# Shaping a nanobody against a perlucin-like protein

Our starting design is a nanobody of 114 residues, with all three CDR loops and part of its framework resting against a perlucin-like protein from the scallop family, Pectinidae. Nothing here is measured in the lab: every structure and every outcome is a computational prediction.

The target sequence, which may be one domain of the protein: MADLRLFVPLFLWTILLGRCLSGCPDGSVVHSTSCYLFFNMRTSWSEAEFYCRLLNTNLLSIETVEEQTFIGNHLTREGSATFSADGLFWTGGTTLMTGGRWMWEAASYPLGYTAWSPGEPDTHSDQKRCLAMVFSKGFQWISSVCDHKHHFVCEASAFANIGGQSGGIVIG

The starting nanobody: DVQLQESGGGLVQAGGSLRLSCAASGSIFSFYVVGWWRQAPGKEREFVARIKNLVKPILADSVKGRFTISIDSAENTLALQMNRLKPEDTAVYYCFAYTLTHYWGQGTQVTVSS

Here is the predicted structure of the unmutated complex.
């Protein structure tokens, strides 16, 4: 039984090594370069942000349609057993730091990709300053009052500790 | 304590190119987000470009198609390739890195003459 590892194809060895080097927290879902933690407890936006930070993660930022689609599909699969039927899910999107411009709270930079539900964000309210995904709207986005209690999603890098081995990355 | 150091700034004619580099005292790959902001005289800092999770670059609309952001793993640096420069690109360019807090470089001056 010892030394059965002597002949492993390089591809399989790379897969096994990659799994061993993942920095994702226990209970997270790994997809692409990200780890996601999905919480069924309901909190205010600021409580959700604080909880993510205690876990060395950030509230979700959604950069691409691929990321939006993955999150929605995952929550659809879980929602029938885990989350409330009219579930809303906090993300890191907010106007709290700027008073009007939507930003991702982590690293404080503007939105790029967006998936607002029709008519959103609500420009007639000065109270709806936090971004939530809505189960009943295909996880499209709404602005919501930050003190409301919703589920939330935390995100971290899946490959932050793999360092130096990947070479330069150029995407323009 | 994380230290970031920019280089590659200077004076360039409109239409020209510059490549900025940012060296980190620790591994550049240890951060959740790395990127660039700029500040022109008398103006607020303006977002330029970021990479989240090592592979998801986003550029500001004002620089899309002209600028490229990348990480050089061999040199442990963040780079900003700036092409077809315009006078309105004149600013101090700041490297930043973030995981749970921001780290900023000292800035490098880019001046684009018309």
């Amino acid at each position: 039984m010892a030394d059965l590892r002597l002949f492993v194809p390089l591809f399989l060895w790379t897969i096994l090594l990659g799994r061993c080097l993942s920095g994702c927290p226990d209970g997270s879902v790994v997809h692409s370069t990200s780890c996601y933690l999905f919480f069924n407890m309901r909190t205010s936006w600021s409580e959700a942000e604080f909880y993510c930070r205690l876990l060395n993660t950030n509230l979700l930022s959604i950069e691409t349609v691929e990321e939006q689609t993955f999150i929605g599909n995952h929550l659809t699969r879980e929602g029938s057993a885990t989350f409330s039927a009219d579930g809303l899910f906090w993300t890191g999107g907010t106007t709290l730091m700027t008073g009007g411009r939507w930003m991702w709270e982590a690293a404080s930079y503007p939105l790029g990709y967006t998936a607002w539900s029709p008519g959103e964000p609500d420009t007639h309210s000065d109270q709806k300053r936090c971004l939530a995904m809505v189960f009943s709207k295909g996880f499209q986005w709404i602005s919501s009052v930050c003190d409301h209690k919703h589920h939330f999603v935390c995100e971290a890098s899946a490959f932050a500790n793999i360092g130096g081995q990947s070479g330069g990355i150029v995407i323009g | 304590d994380v230290q970031l150091q920019e280089s590659g700034g200077g004076l360039v004619q409109a239409g020209g190119s510059l490549r900025l580099s940012c060296a980190a005292s620790g591994s550049i790959f240890s951060f959740y987000v790395v990127g660039w902001w700029r500040q022109a005289p008398g103006k607020e800092r303006e977002f330029v470009a970021r990479i989240k999770n090592l592979v998801k670059p986003i550029l500001a609309d004002s620089v899309k198609g002209r600028f490229t952001i990348s990480i050089d793993s061999a040199e442990n640096t963040l780079a900003l390739q700036m092409n077809r420069l315009k006078p309105e690109d004149t600013a101090v360019y700041y490297c930043f890195a973030y995981t749970l807090t921001h780290y900023w470089g000292q800035g490098t001056q880019v001046t684009v003459s018309s």

Numbering runs sequentially along each chain, with no antibody scheme. In CDR1, Y32 lies against the target's strand from E155 to S157. CDR2 brings R50, K52 and K56 to the target's acidic E63, E67 and E155, while its N53 hydrogen-bonds near T33 and S34. CDR3 reaches the target's R53, N58, A106 and A107, and framework residues W37 and F47 cover the target's Y109. We compare each variant with the parent, the best design up to that point.

## L54R, P57T and T99N

With L54R and P57T in CDR2 and T99N in CDR3, the variant ranks far higher. The leucine meets only the target's F159, whereas the longer arginine reaches I162 as well. Position 99 trades a backbone hydrogen bond to the target's N58 for contact with G163, and position 57 has no lasting contact either way. The pose shifts, and the binder's K52 gains a salt bridge to E63. We cannot divide the credit, and all three changes go into the new parent.

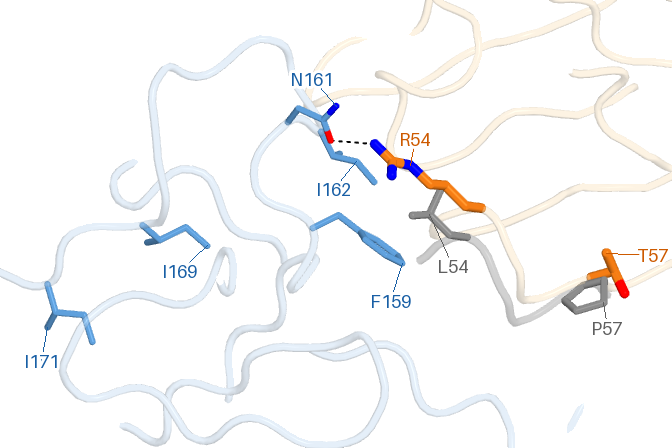
L54R and P57T near the target's F159 and I162, with old side chains gray, new ones orange and target residues blue. In every panel, a dashed line is a polar contact in that particular model; a bond that most other predictions lack is treated as absent in the text.

## F29W, S30R and Y98M

Combine F29W and S30R in CDR1 with Y98M in CDR3, and the prediction puts the variant far behind. No reliable pose emerges, so we can only ask what is at stake. In the parent, F29 grazes the target's I162, S30 shares a backbone hydrogen bond with G163, and Y98 hydrogen-bonds to the target's N58 while covering A106 and A107. Methionine lacks that hydroxyl, though the bulkier CDR1 residues could also be responsible.

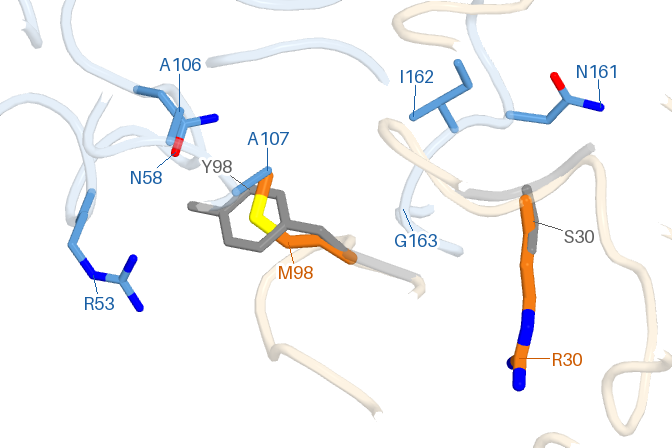
Y98M and S30R overlaid on the parent's pose, near the target's N58, A106, A107 and G163.

## R50Y, F96S and Y98F

R50Y in CDR2, with F96S and Y98F in CDR3, ranks far lower and cannot be placed with confidence. Tyrosine has no charge to maintain R50's salt bridge to the target's E63, and phenylalanine has no hydroxyl for the target's N58. F96 only brushes A107 but may support its own loop. Any of these losses could matter.

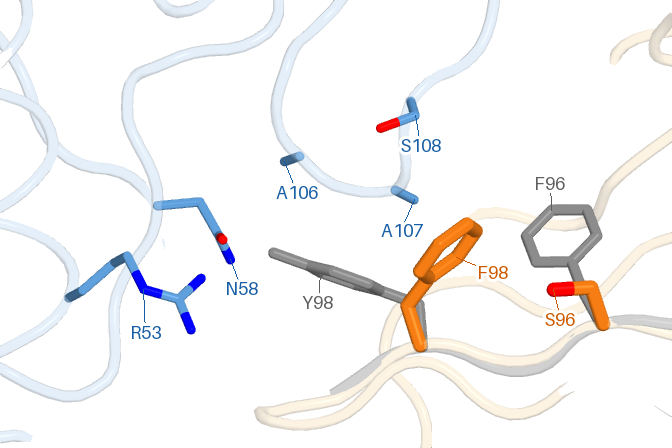
Y98F and F96S overlaid on the parent's pose, beside the target's R53, N58, A106 and A107.

## N53A

N53A, alone in CDR2, is predicted to bind much more weakly. The asparagine hydrogen-bonds to the target's T33 and S157 and leans against F159. Alanine stays near T33 and S157, but bonds only through its backbone, to T33, and no longer reaches F159. The small polar amide seems to be what ties these two stretches of the target to the loop.

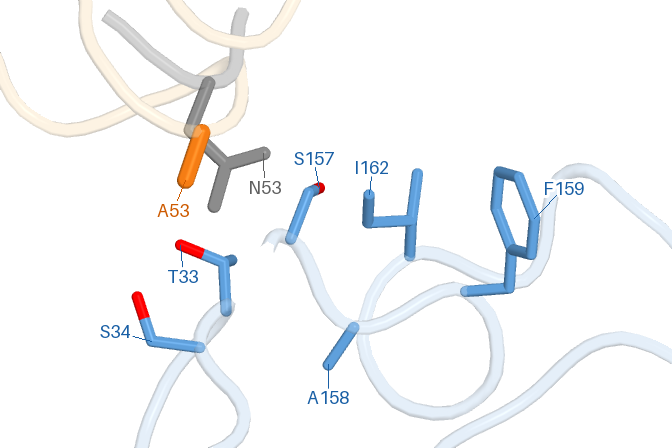
N53A among the target's T33, S34, S157 and F159.

## N53G and R54L

Pairing N53G with R54L in CDR2 is computed to be strongly unfavorable, and the pose becomes uncertain. Glycine removes the amide serving the target's T33 and S157, and leucine restores the starting residue in place of the arginine spanning F159 and I162. After the alanine result, losing the amide is a plausible explanation, though it is not isolated here.

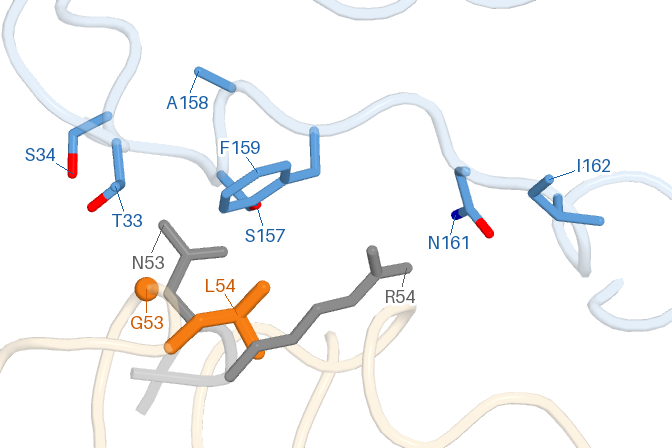
N53G and R54L near the target's T33, S157, F159 and I162.

## K56L

With K56L in CDR2, the modelled interaction gets stronger. The parent's lysine hydrogen-bonds to the target's S34; leucine instead rests against E63. The binder's K52 gains a hydrogen bond to the backbone of S61, and V33 gains contact with Y109, while R50 loses its hydrogen bond to Y109. With R50 and K52 already pairing with E63, a nonpolar neighbor may serve better than another positive charge. This variant becomes the parent.

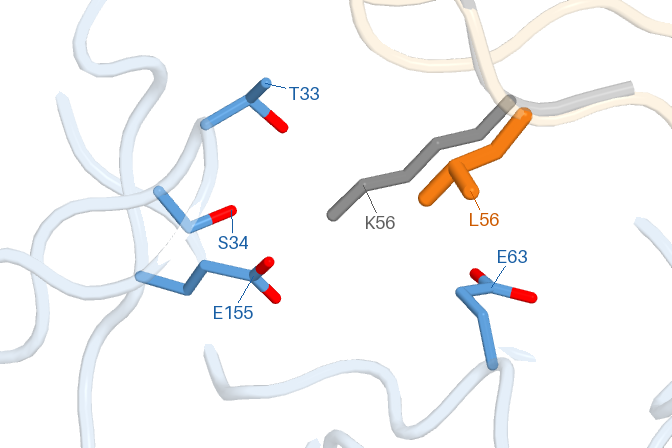
K56L with the target's T33, S34, E63 and E155.

## R54G and H102K

R54G in CDR2 and H102K in CDR3 together come out behind in the prediction. Glycine gives up the arginine's contacts with the target's F159 and I162. Lysine stays against A107 but hydrogen-bonds to S108, where histidine bonds to the A107 backbone. Uncovering the hydrophobic patch looks like the costlier change, but this pair cannot settle that.

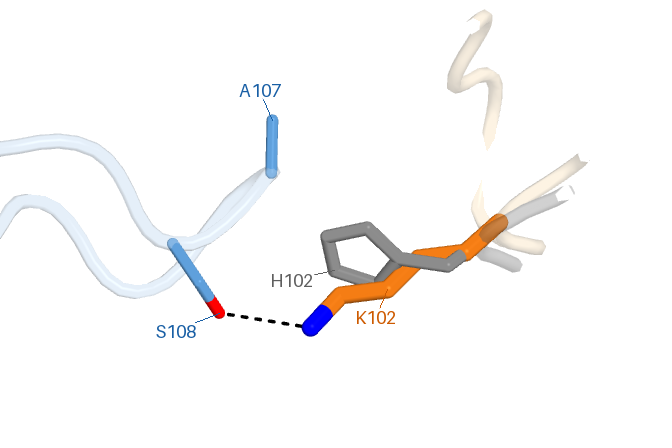
H102K beside the target's A107 and S108.

## F96N and N99Q

The CDR3 changes F96N and N99Q rank far lower. The old residues make only glancing contact, F96 with the target's A107 and N99 with I162 and G163, and neither replacement holds any. The pose shifts, and CDR1 loses its contacts with S157, I162 and G163. Such light direct contacts hardly explain so large a drop; these positions may help set the loops' shape.

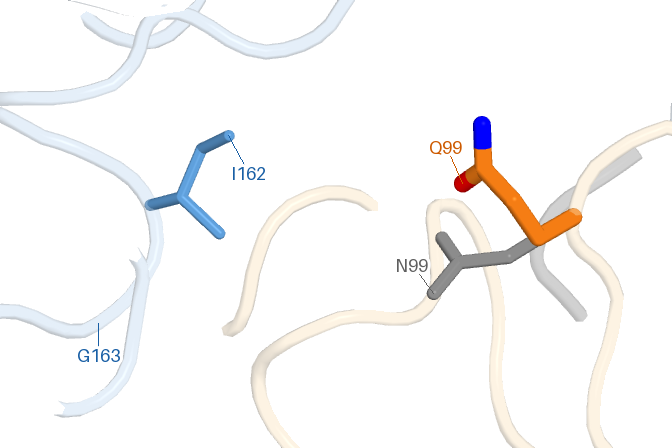
N99Q near the target's I162 and G163.

## Y32Q and K52Y

Y32Q in CDR1 with K52Y in CDR2 falls far behind in the prediction, leaving no dependable pose. The parent's Y32 ring lies against the target's S157 and I162. K52 forms salt bridges with E63 and E155 and bonds to the S61 backbone. A bulky, neutral tyrosine seems poorly suited to that acidic site, but the ring at 32 is lost at the same time.

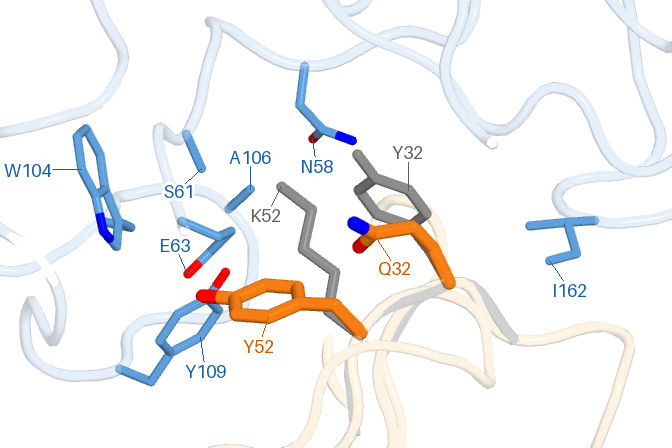
K52Y and Y32Q overlaid on the parent's pose, near the target's S61, E63 and I162.

## N53Q and F96V

For N53Q in CDR2 and F96V in CDR3, predicted binding is much weaker and the placement is unreliable. Glutamine keeps the amide but carries it one carbon farther out, which may spoil the fit to the target's T33 and S157. Valine removes the ring that skims A107, so we cannot blame length alone.

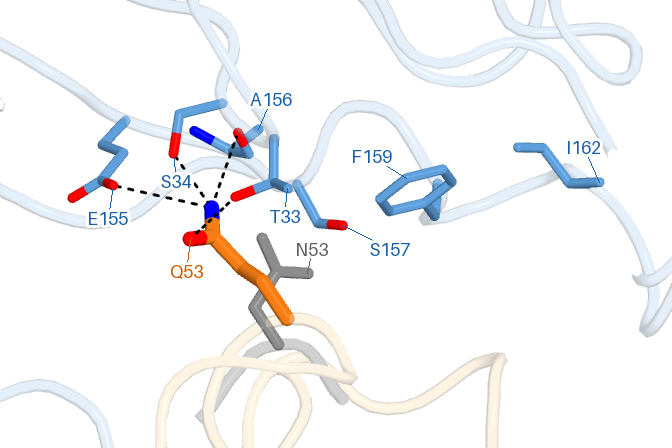
N53Q among the target's T33, S34, S157 and F159.

## Y32E, N99R and H102K

Y32E in CDR1, joined by N99R and H102K in CDR3, is computed to be unfavorable. Glutamate hydrogen-bonds to the backbone of the target's S157 but loses the tyrosine's contact with I162. Arginine moves from the edge of I162 and G163 to A160, and lysine exchanges A107 for S108. The pose shifts, and the new polar contacts apparently fail to repay what is lost.

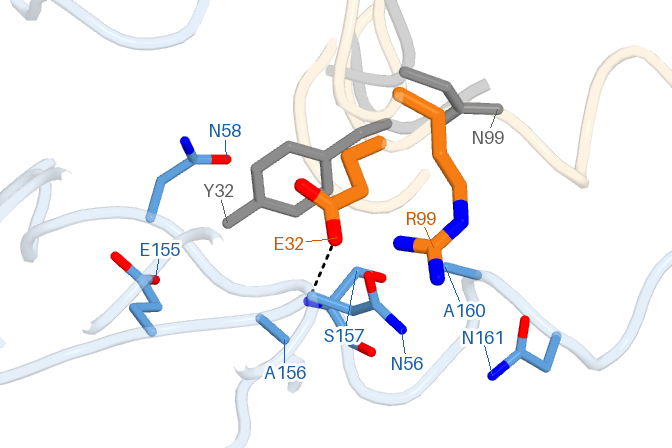
Y32E and N99R near the target's S157, A160 and N161.

## F29L and I58L

F29L in CDR1 and I58L in CDR2 come out ahead in the prediction. At 29, both residues just skim the target's I162. At 58, isoleucine grazes E63 and G112, whereas leucine settles against G112, perhaps because branching farther from the backbone fits better there. The binder's Y98 loses a hydrogen bond to the target's R53. These small differences do not fully explain the gain, and both changes carry forward together.

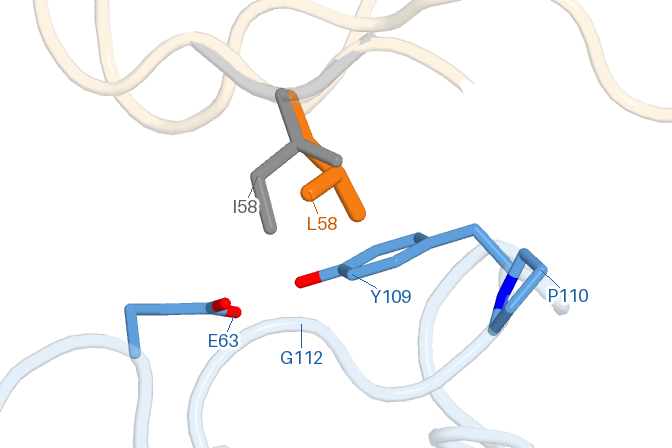
I58L near the target's E63, Y109, P110 and G112.

## R50F

R50F in CDR2 makes the modelled interaction much weaker. Arginine both lies against the target's Y109 and forms a salt bridge with E63. Phenylalanine keeps only the Y109 contact, and the binder's V33 and W37 lose Y109 and M103, respectively. This single change suggests that the position needs its charge, and it fits the earlier result with tyrosine.

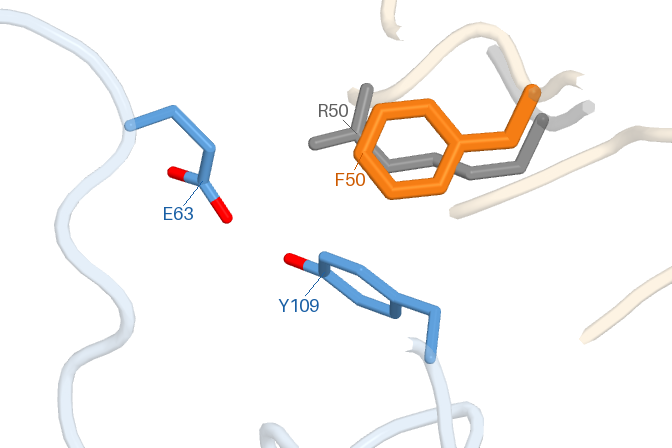
R50F with the target's E63 and Y109.

## N53D and L56I

With N53D and L56I in CDR2, the variant ranks lower. Aspartate hydrogen-bonds to the target's T33, S34 and S157, but loses F159 and the bond to the T33 backbone. Isoleucine meets E63 as leucine does. Aspartate has asparagine's shape without its hydrogen-bond donor, which may matter, although the change at 56 could contribute.

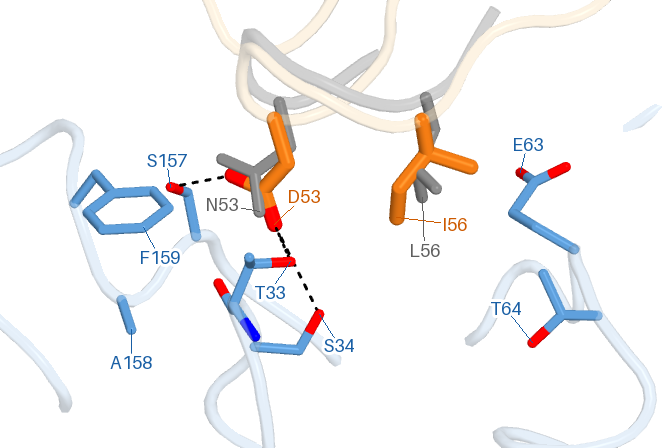
N53D and L56I near the target's T33, S34, E63 and S157.

## V33L and L56A

V33L in CDR1 plus L56A in CDR2 is predicted to bind far more weakly. Leucine adds the target's A106 to valine's contacts with A107 and Y109, and alanine still touches E63. Elsewhere, the binder's Y32 loses I162, W37 loses M103, and N53 loses its bond to the T33 backbone. Extra bulk at 33 may disturb the seating, or alanine may cover too little.

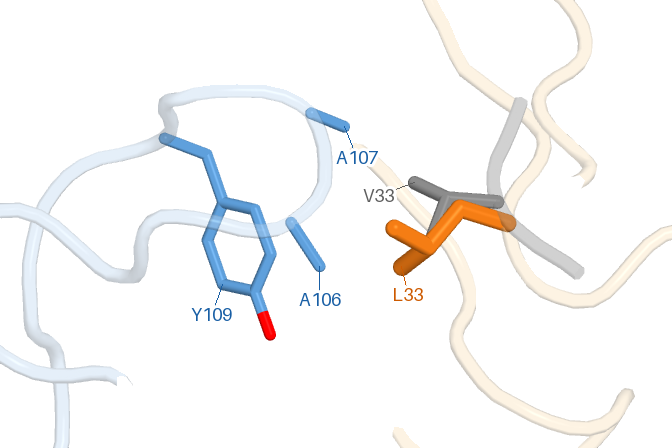
V33L beside the target's A106, A107 and Y109.

## Y98E

The single CDR3 change Y98E is computed to be highly unfavorable. Glutamate gains a salt bridge to the target's R53 and a hydrogen bond to the A107 backbone, and still touches A106 and A107. But the tyrosine's bond to the target's N58 disappears, and the binder's Y32 and R54 both lose I162. Here a ring with a hydroxyl seems worth more than a new salt bridge, consistent with the methionine and phenylalanine variants.

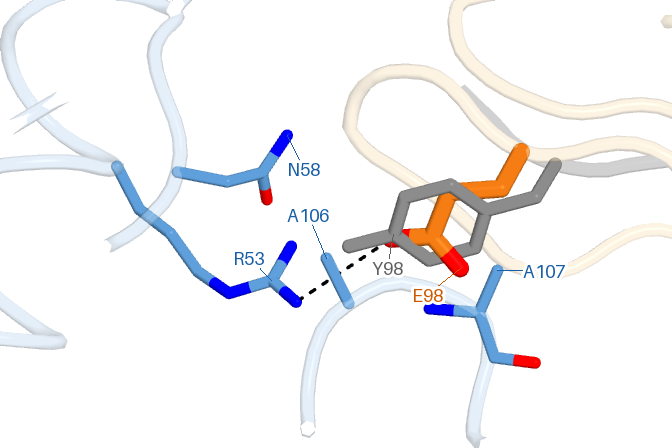
Y98E with the target's R53, N58, A106 and A107.

## H102K

On its own, H102K in CDR3 ranks about level with the parent, which we keep. Both residues touch the target's A107, and the hydrogen bond moves from its backbone to S108. This looks like an even trade, suggesting that the companion changes drive the losses in the earlier variants containing H102K.

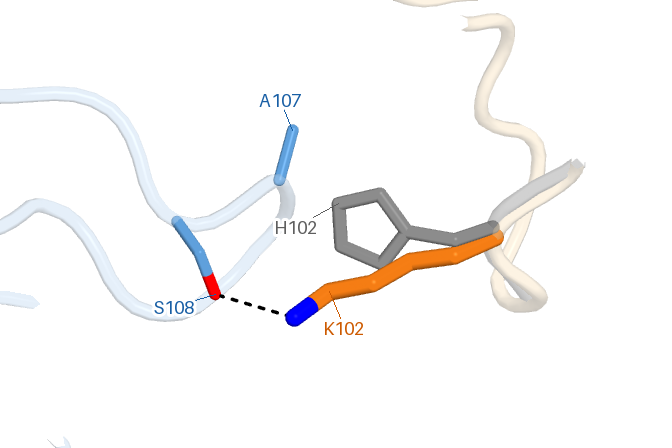
H102K next to the target's A107 and S108.

## K52Q and R54Y

K52Q with R54Y, both in CDR2, ranks far lower and yields no trustworthy pose. Neutral glutamine cannot reproduce the lysine's salt bridges to the target's E63 and E155, and tyrosine replaces the flexible arginine lying across F159 and I162. Both variants that remove K52 fare badly, which points to its charge, though neither isolates it.

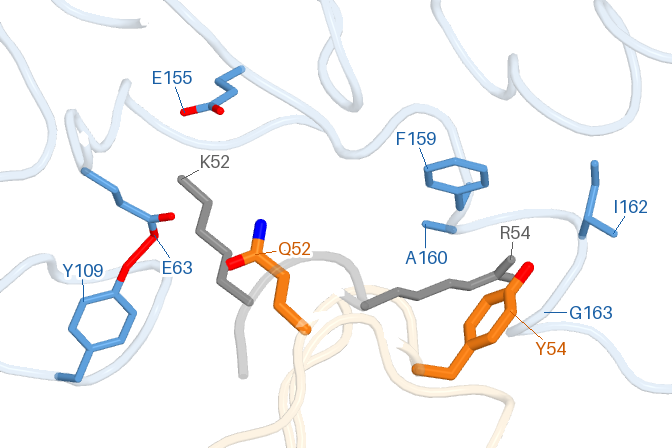
K52Q and R54Y near the target's E63, E155, F159 and I162.

## What this target wants from a binder

The best design carries F29L, L54R, K56L, P57T, I58L and T99N. It ranks far higher than the start, and its interface is predicted with confidence.

Its sequence: DVQLQESGGGLVQAGGSLRLSCAASGSILSFYVVGWWRQAPGKEREFVARIKNRVLTLLADSVKGRFTISIDSAENTLALQMNRLKPEDTAVYYCFAYNLTHYWGQGTQVTVSS

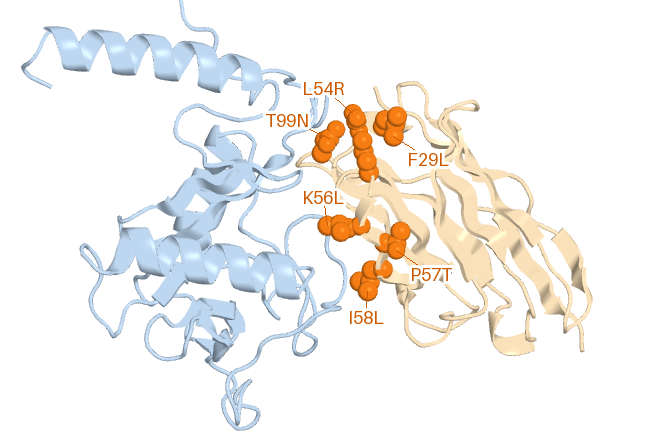
The whole final complex, with the target pale blue, the binder pale orange and side chains that differ from the start as orange spheres.

The predictions favor a binder built around CDR2. They favor arginine at 50, pairing with the target's E63 while covering Y109, and asparagine at 53, linking T33 to S157. In CDR3, they favor tyrosine at 98, over the target's A106 and A107 with its hydroxyl at N58. Single changes support each of these. Lysine at 52, between the target's E63 and E155, also appears important, though that evidence comes from combinations.

Around this core, the predictions favor nonpolar contact: leucine at 56 against the target's E63 and, less certainly, leucine at 58 against G112, with Y32 and the long R54 side chain meeting at I162. The binder's V33 and F47 cover the target's Y109, and position 102 accepts histidine or lysine.

The predictions argue against removing the positive charges facing E63, altering the amide at 53, or trading the tyrosine at 98 for a salt bridge. They also counsel caution with F96: it scarcely meets the target, yet every combination that replaces it ranks far lower.